The target is a HIT family protein from Aestuariimicrobium.

Target sequence: MSMEGCIFCRIVKGDVPAREVFRDDTAVAFLDLSPKSPGHTLVVPTTHTENLTSEPAGLALMADAVTTVARTITDRLGASGVTAQINSGAAAGQEVFHLHVHLIPRYQPGQSPRGGPDEMLTQLLGS

Starting binder: RRRRRRRRRRRALRRLRRIFRRLYRKYPGDLPELIRQFRTFFTYFLRYADFDIEEVGVEEFFNQSYESPDDFFEAFRRRIRRLLQ

Predicted structure:
């Protein structure tokens, strides 16, 4: 898949808008548009790599970013845990072939933050 | 705010037109791939701009048969006109 046809590459470049939580030279993180829980975030490497087993090893390149975003979710949304999930390959349910880690916040009953995606973004950015 | 949402929707739809042109240049003889790639961007931008995917009829739009890139583009333009009302 070429970079021109990859929506996550365009988010990395800034050509496609996203509700961004984190950005550095290694990764961009942004809110999932169909979240499984409040604050469900995707982390993608800035280098296009198709999946978990592709070269270059994109997970290694963005490992610090994944950890940082998971901590931000815990600290700022009050999540009791975070599920980290990678669907590698079409057989595993991958639909966008640019490596991405799902960070899915888990909350105790009654602890889920209120509001929609704009409110989640505000809390995650600390403003 | 309704004004912020309206601006987001118009901007999203303008970007979809640009993306279509890029994909058309990338896949000039491969209509199925053009449609497949465009579906990803179309669905994303509609969700980002707070459109209701079921109300817009995204699945219905992409389940139709298209004979040419021009036929597909004309159908897209008609759908955009409706969404901007």
């Amino acid at each position: 898949m070429s970079m021109e046809g990859c929506i996550f590459c365009r988010i990395v470049k800034g050509d496609v808008p996203a509700r961004e939580v984190f950005r550095d030279d290694t990764a961009v993180a942004f809110l999932d548009l169909s979240p499984k829980s409040p604050g469900h975030t995707l982390v993608v490497p800035t280098t296009h790599t198709e999946n978990l087993t592709s070269e270059p090893a994109g997970l290694a390149l963005m490992a610090d970013a994944v950890t940082t975003v998971a901590r931000t979710i815990t600290d700022r949304l009050g999540a009791s845990g975070v599920t980290a999930q990678i669907n590698s390959g079409a057989a595993a349910g991958q639909e966008v072939f640019h490596l991405h880690v799902h960070l899915i916040p888990r909350y105790q009953p009654g602890q889920s933050p209120r509001g929609g995606p704009d409110e989640m973004l505000t809390q995650l950015l600390g403003s | 705010r309704r004004r912020r949402r309206r601006r987001r929707r118009r901007r999203a739809l303008r970007r979809l037109r640009r993306i279509f042109r890029r994909l058309y240049r990338k896949y000039p003889g491969d209509l199925p791939e053009l449609i497949r790639q465009f579906r990803t961007f179309f669905t994303y931008f509609l969700r980002y701009a707070d459109f209701d995917i079921e109300e817009v009829g995204v699945e219905e739009f992409f389940n139709q048969s298209y004979e040419s890139p021009d036929d597909f583009f004309e159908a897209f333009r008609r759908r955009i006109r409706r969404l901007l009302q």

All structures and binding effects here are model predictions, and experiments might show something different.

Round 1 substitutes Y44->L in the binder's second helix, and the design is less likely to bind, by the model. The tyrosine lies against target I7, I11, V16 and L33 and hydrogen-bonds to the backbone of target P17. With leucine, the model cannot place the binder reliably, which suggests that the ring's reach, its hydroxyl or both help anchor the complex. The starting design remains the baseline.

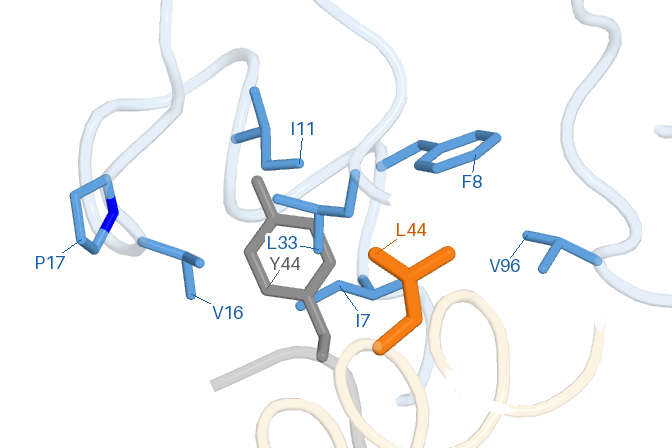
Y44->L near target I7, I11, V16, P17 and L33, with the old side chain gray, the new one orange and target residues blue. These views use one predicted model apiece and draw its polar contacts as dashes; the text goes by what most predictions agree on, which may be fewer bonds.

Round 2 pairs R15->Y in the first helix with Q37->S in the second, and the pair is predicted to be tolerated. Tyrosine keeps the arginine's contact with target P17 but loses its hydrogen bond to the backbone of target D15, while serine gives up the glutamine's contact with target G5. Neither lost interaction seems essential, and the baseline stays.

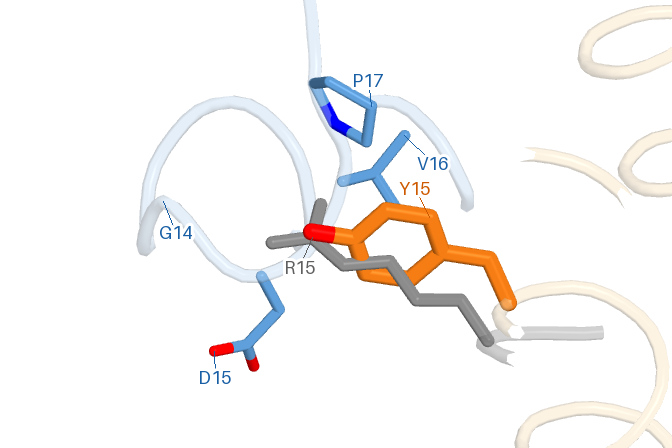
R15->Y beside target G14, D15, V16 and P17.

In round 3, F41->H in the second helix leaves predicted binding about the same. Phenylalanine rests against target G5, I7, R10 and V16. Histidine loses V16 but adds a hydrogen bond to R10, and binder T40 slips off target I7. The polar gain may offset the lost packing. The substitution is not kept.

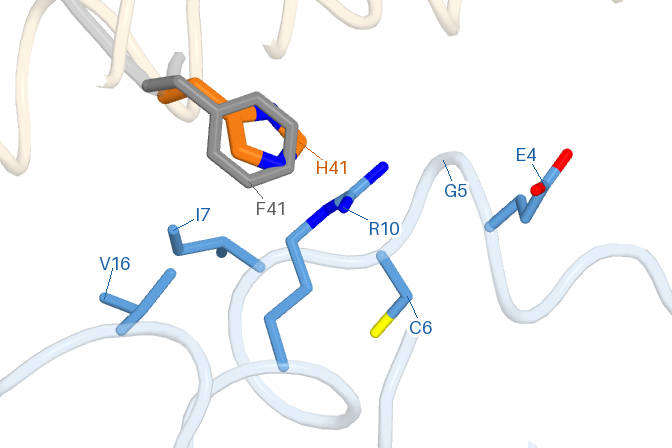
F41->H among target G5, I7, R10 and V16.

Round 4 tries R4->A in the first helix, which the model treats as neutral. Alanine cannot make the arginine's salt bridge with target D118, so that charge pair apparently contributes little. The baseline is unchanged.

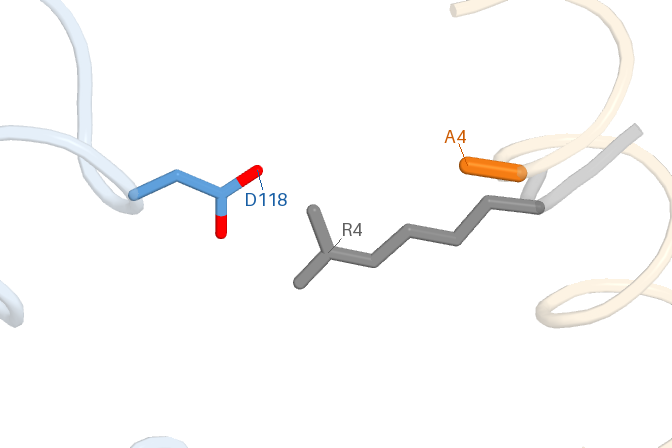
R4->A near target D118.

Round 5 combines R4->Q with F41->L, and the design is about as likely to bind as the baseline, by the model. The bridge to target D118 disappears again, and leucine only grazes target I7, R10 and V16. An aromatic ring at binder position 41 therefore seems dispensable here. Neither substitution is carried forward.

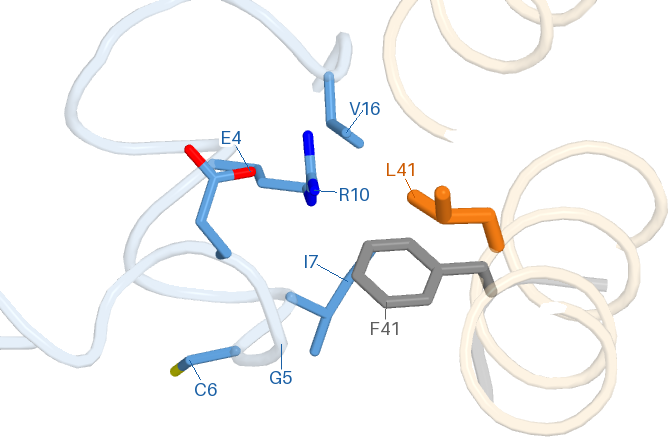
F41->L among target G5, I7, R10 and V16.

Round 6 makes P28->R in a binder loop, a change predicted to be advantageous. Neither residue has a lasting contact with the target. Elsewhere, binder R22 gains a salt bridge with target E4, and binder T40 loses target I7. Removing a rigid proline may let the helices settle differently, though the contacts do not establish this. The design becomes the baseline.

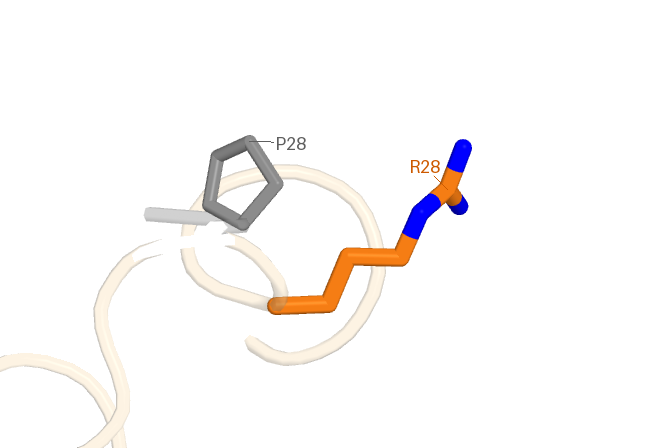
P28->R, with no target residue close enough to draw.

Round 7 brings R8->A and R18->K to the first helix, with no clear change in predicted binding. Alanine removes both a salt bridge with target D118 and a positive charge near target R19, effects that may cancel. Lysine loses the arginine's faint contact with target D15, and binder R22 loses its bridge to target E4. The baseline stands.

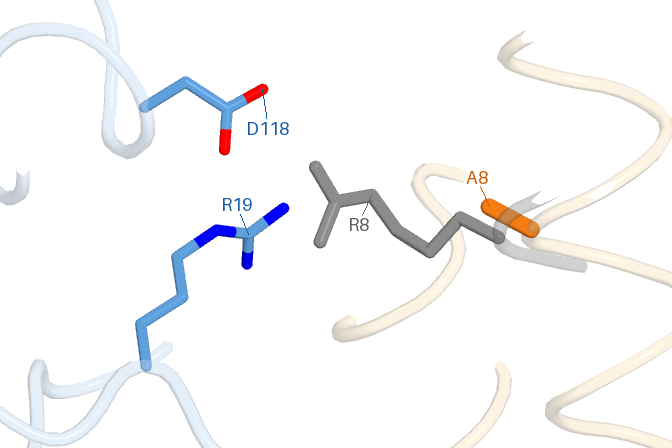
R8->A near target R19 and D118.

In round 8, R15->E is predicted to be damaging. In this baseline the arginine leans on target P17 and hydrogen-bonds to the backbone of target G14, whereas glutamate merely brushes target D15. Since tyrosine was tolerated without a hydrogen bond, the likelier causes are lost packing against P17 and a negative charge beside D15. Arginine stays.

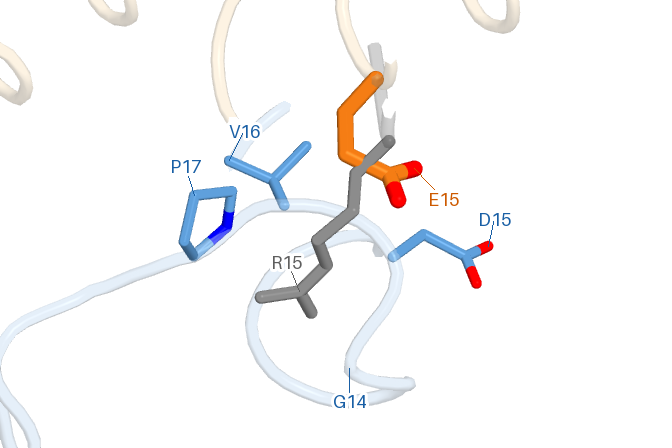
R15->E beside target G14, D15, V16 and P17.

Round 9 tests F41->I, and the model makes binding less likely. Isoleucine keeps contact with target R10 but loses G5, I7 and V16, while binder R22 no longer sits near target R10. Lost contact cannot be the whole story, because leucine was tolerated on the earlier baseline with little packing. Isoleucine branches next to the backbone and may fit this helical site poorly. It is dropped.

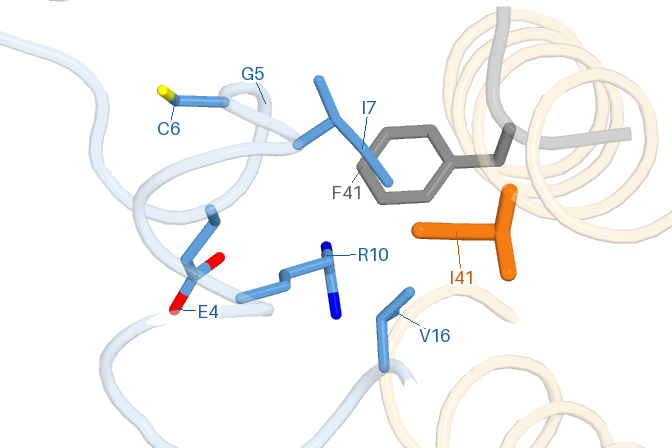
F41->I among target G5, I7, R10 and V16.

Round 10 joins K26->R in the first helix to F41->I, a combination predicted to be damaging. Arginine keeps the lysine's contact with target E4 and adds a salt bridge, but binder R22 loses its own bridge to E4. Binder R8 gains contact with target R19, and binder Q37 leaves target G5. Isoleucine again reaches only target R10 and, given round 9, is the probable liability. The baseline holds.

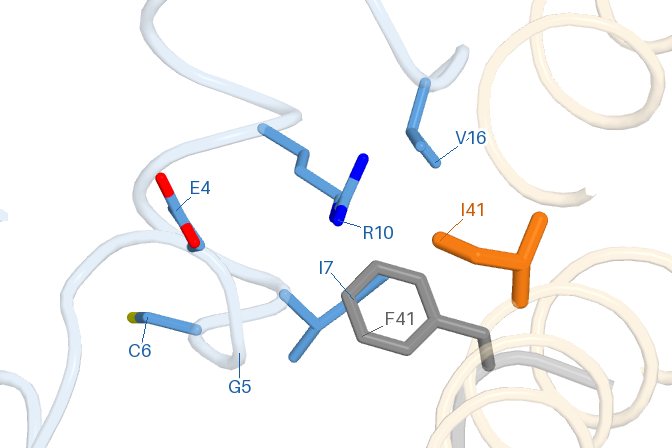
F41->I with target E4, G5, I7, R10 and V16.

With R22->E and K26->L in round 11, the design is more likely to bind, by the model. Binder R22 bridges to target E4 but sits near the positive target residues R10 and K13. Glutamate replaces that arrangement with a salt bridge to R10, while leucine preserves the lysine's packing against E4. Turning repulsion into attraction is a plausible explanation, although neither substitution is tested alone. Both enter the baseline.

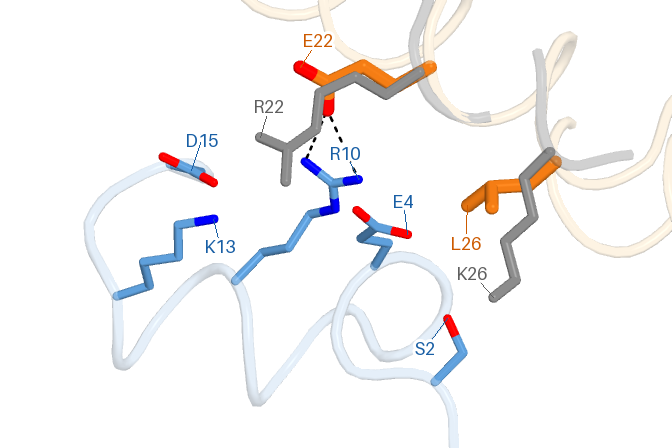
R22->E and K26->L near target E4, R10, K13 and D15.

Round 12 makes D50->E in a binder loop, which is predicted to be tolerated. Aspartate has no stable target contact. The longer glutamate forms a salt bridge with target R19 but also approaches the negative target D118, so attraction and repulsion may balance. The baseline keeps aspartate.

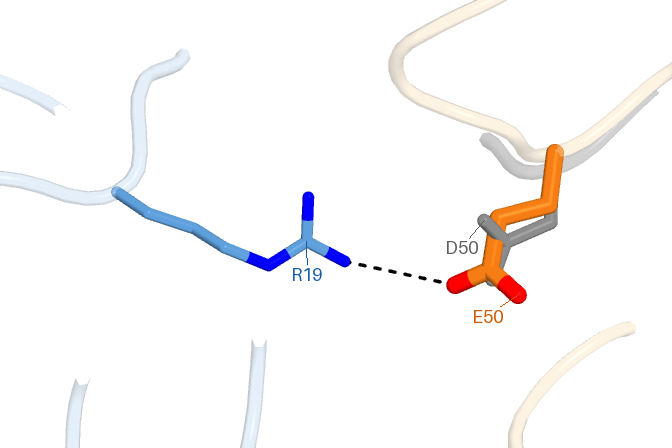
D50->E near target R19.

Round 13 introduces T40->I in the second helix, and the prediction is that it is advantageous. Threonine only skims target I7, whereas isoleucine settles against it, plausibly a better match for a nonpolar neighbor. Binder R18 gains a salt bridge with target D15, and binder R36 a hydrogen bond to the backbone of target E95. In exchange, binder E22 nears the like charge of target D15, binder Q37 loses target G5, and binder F41 loses target V16. This is the new baseline.

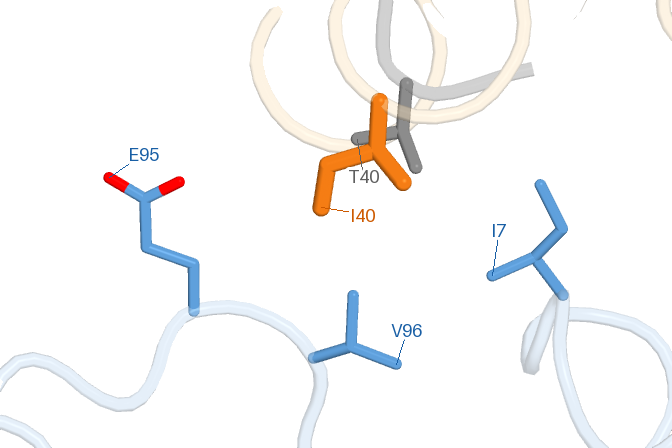
T40->I beside target I7, E95 and V96.

Round 14 combines R5->L in the first helix with F76->L in the fourth, making binding more likely, by the model. Neither position holds a contact with the target before or after. Binder I40 now also reaches target V96, perhaps through a small rearrangement, but the contacts do not reveal which substitution matters or why. Both are carried forward.

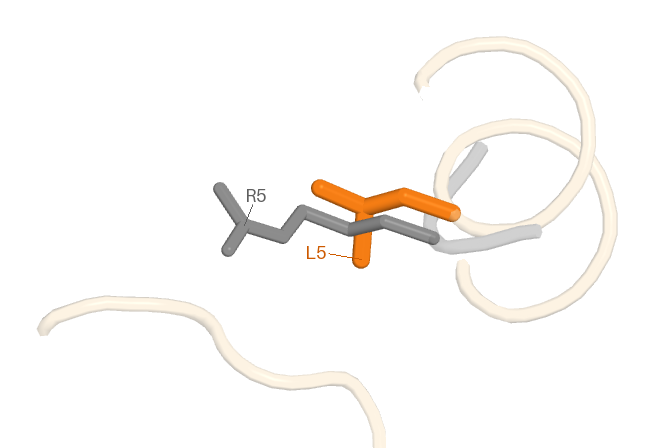
R5->L, with no target residue close enough to draw.

In round 15, R8->F and R15->Q are together predicted to be tolerated. Phenylalanine gives up both the bridge to target D118 and the charge conflict with target R19, which it touches lightly. Glutamine retains the contact with target P17 and adds a hydrogen bond to the backbone of target D15, again suggesting that binder position 15 needs no positive charge. Neither is adopted.

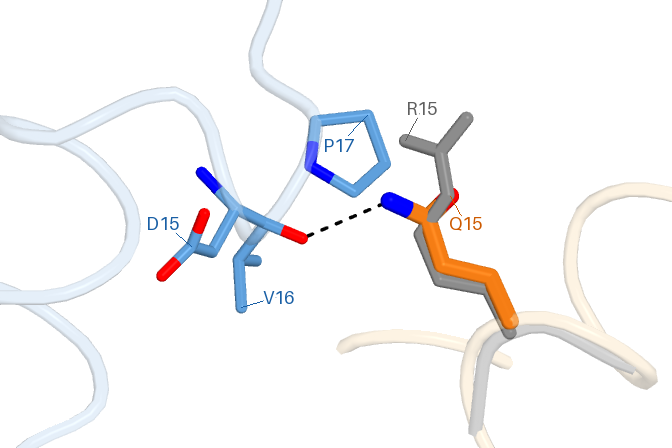
R15->Q beside target D15, V16 and P17.

Round 16 places I53->P in a binder loop, and the modelled likelihood of binding stays about level. Neither residue engages the target. Binder R15 gains a hydrogen bond to the backbone of target D15 without evident benefit, and the baseline is retained.

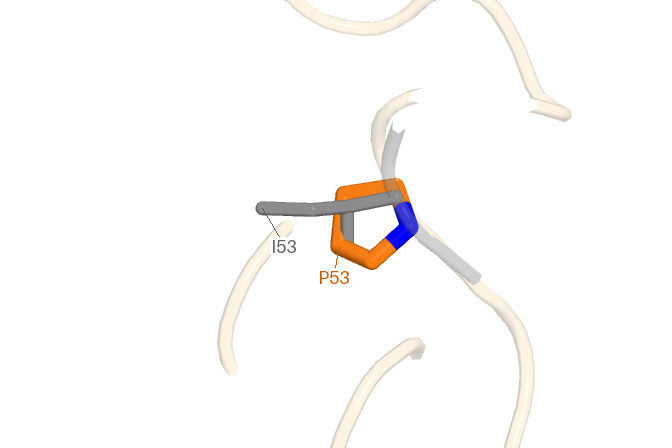
I53->P, with no target residue close enough to draw.

The best design is the one from round 14, carrying R5->L, R22->E, K26->L, P28->R, T40->I and F76->L. By the model, it is far more likely to bind than the starting design, and its interface is predicted with confidence.

Final binder: RRRRLRRRRRRALRRLRRIFRELYRLYRGDLPELIRQFRIFFTYFLRYADFDIEEVGVEEFFNQSYESPDDFFEALRRRIRRLLQ

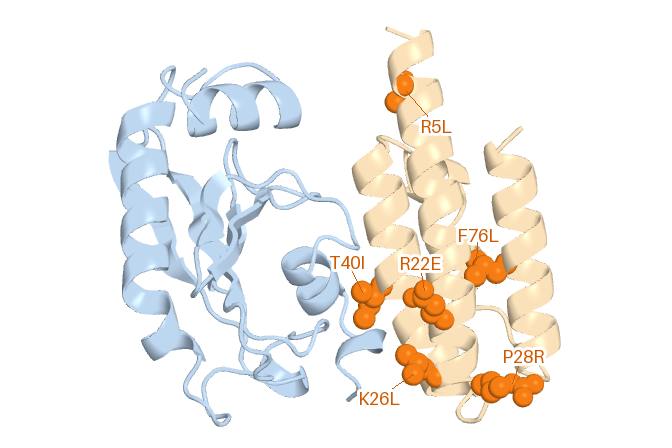
The final complex, with the target pale blue, the binder pale orange and side chains that differ from the start as orange spheres.

The predictions favor a binder whose second helix covers the target's nonpolar patch of I7, I11, V16, P17 and L33. Binder Y44 appears central, combining a large ring with a backbone hydrogen bond. Binder F45, R47 and Y48 also cover this patch, though they are never varied. Binder position 40 favors nonpolar isoleucine over threonine against target I7 and V96, and position 41 accepts phenylalanine, histidine or leucine.

On the binder's first helix, the predictions favor glutamate at 22, facing target R10, together with leucine at 26 against target E4. Position 15 suits a side chain that reaches target P17, as arginine, tyrosine and glutamine do, while salt bridges to target D118 appear optional. Away from the interface, arginine at 28 and the leucine pair at 5 and 76 are favored for unclear reasons. The binder choices to avoid, by the model, are leucine at 44, isoleucine at 41 and glutamate at 15.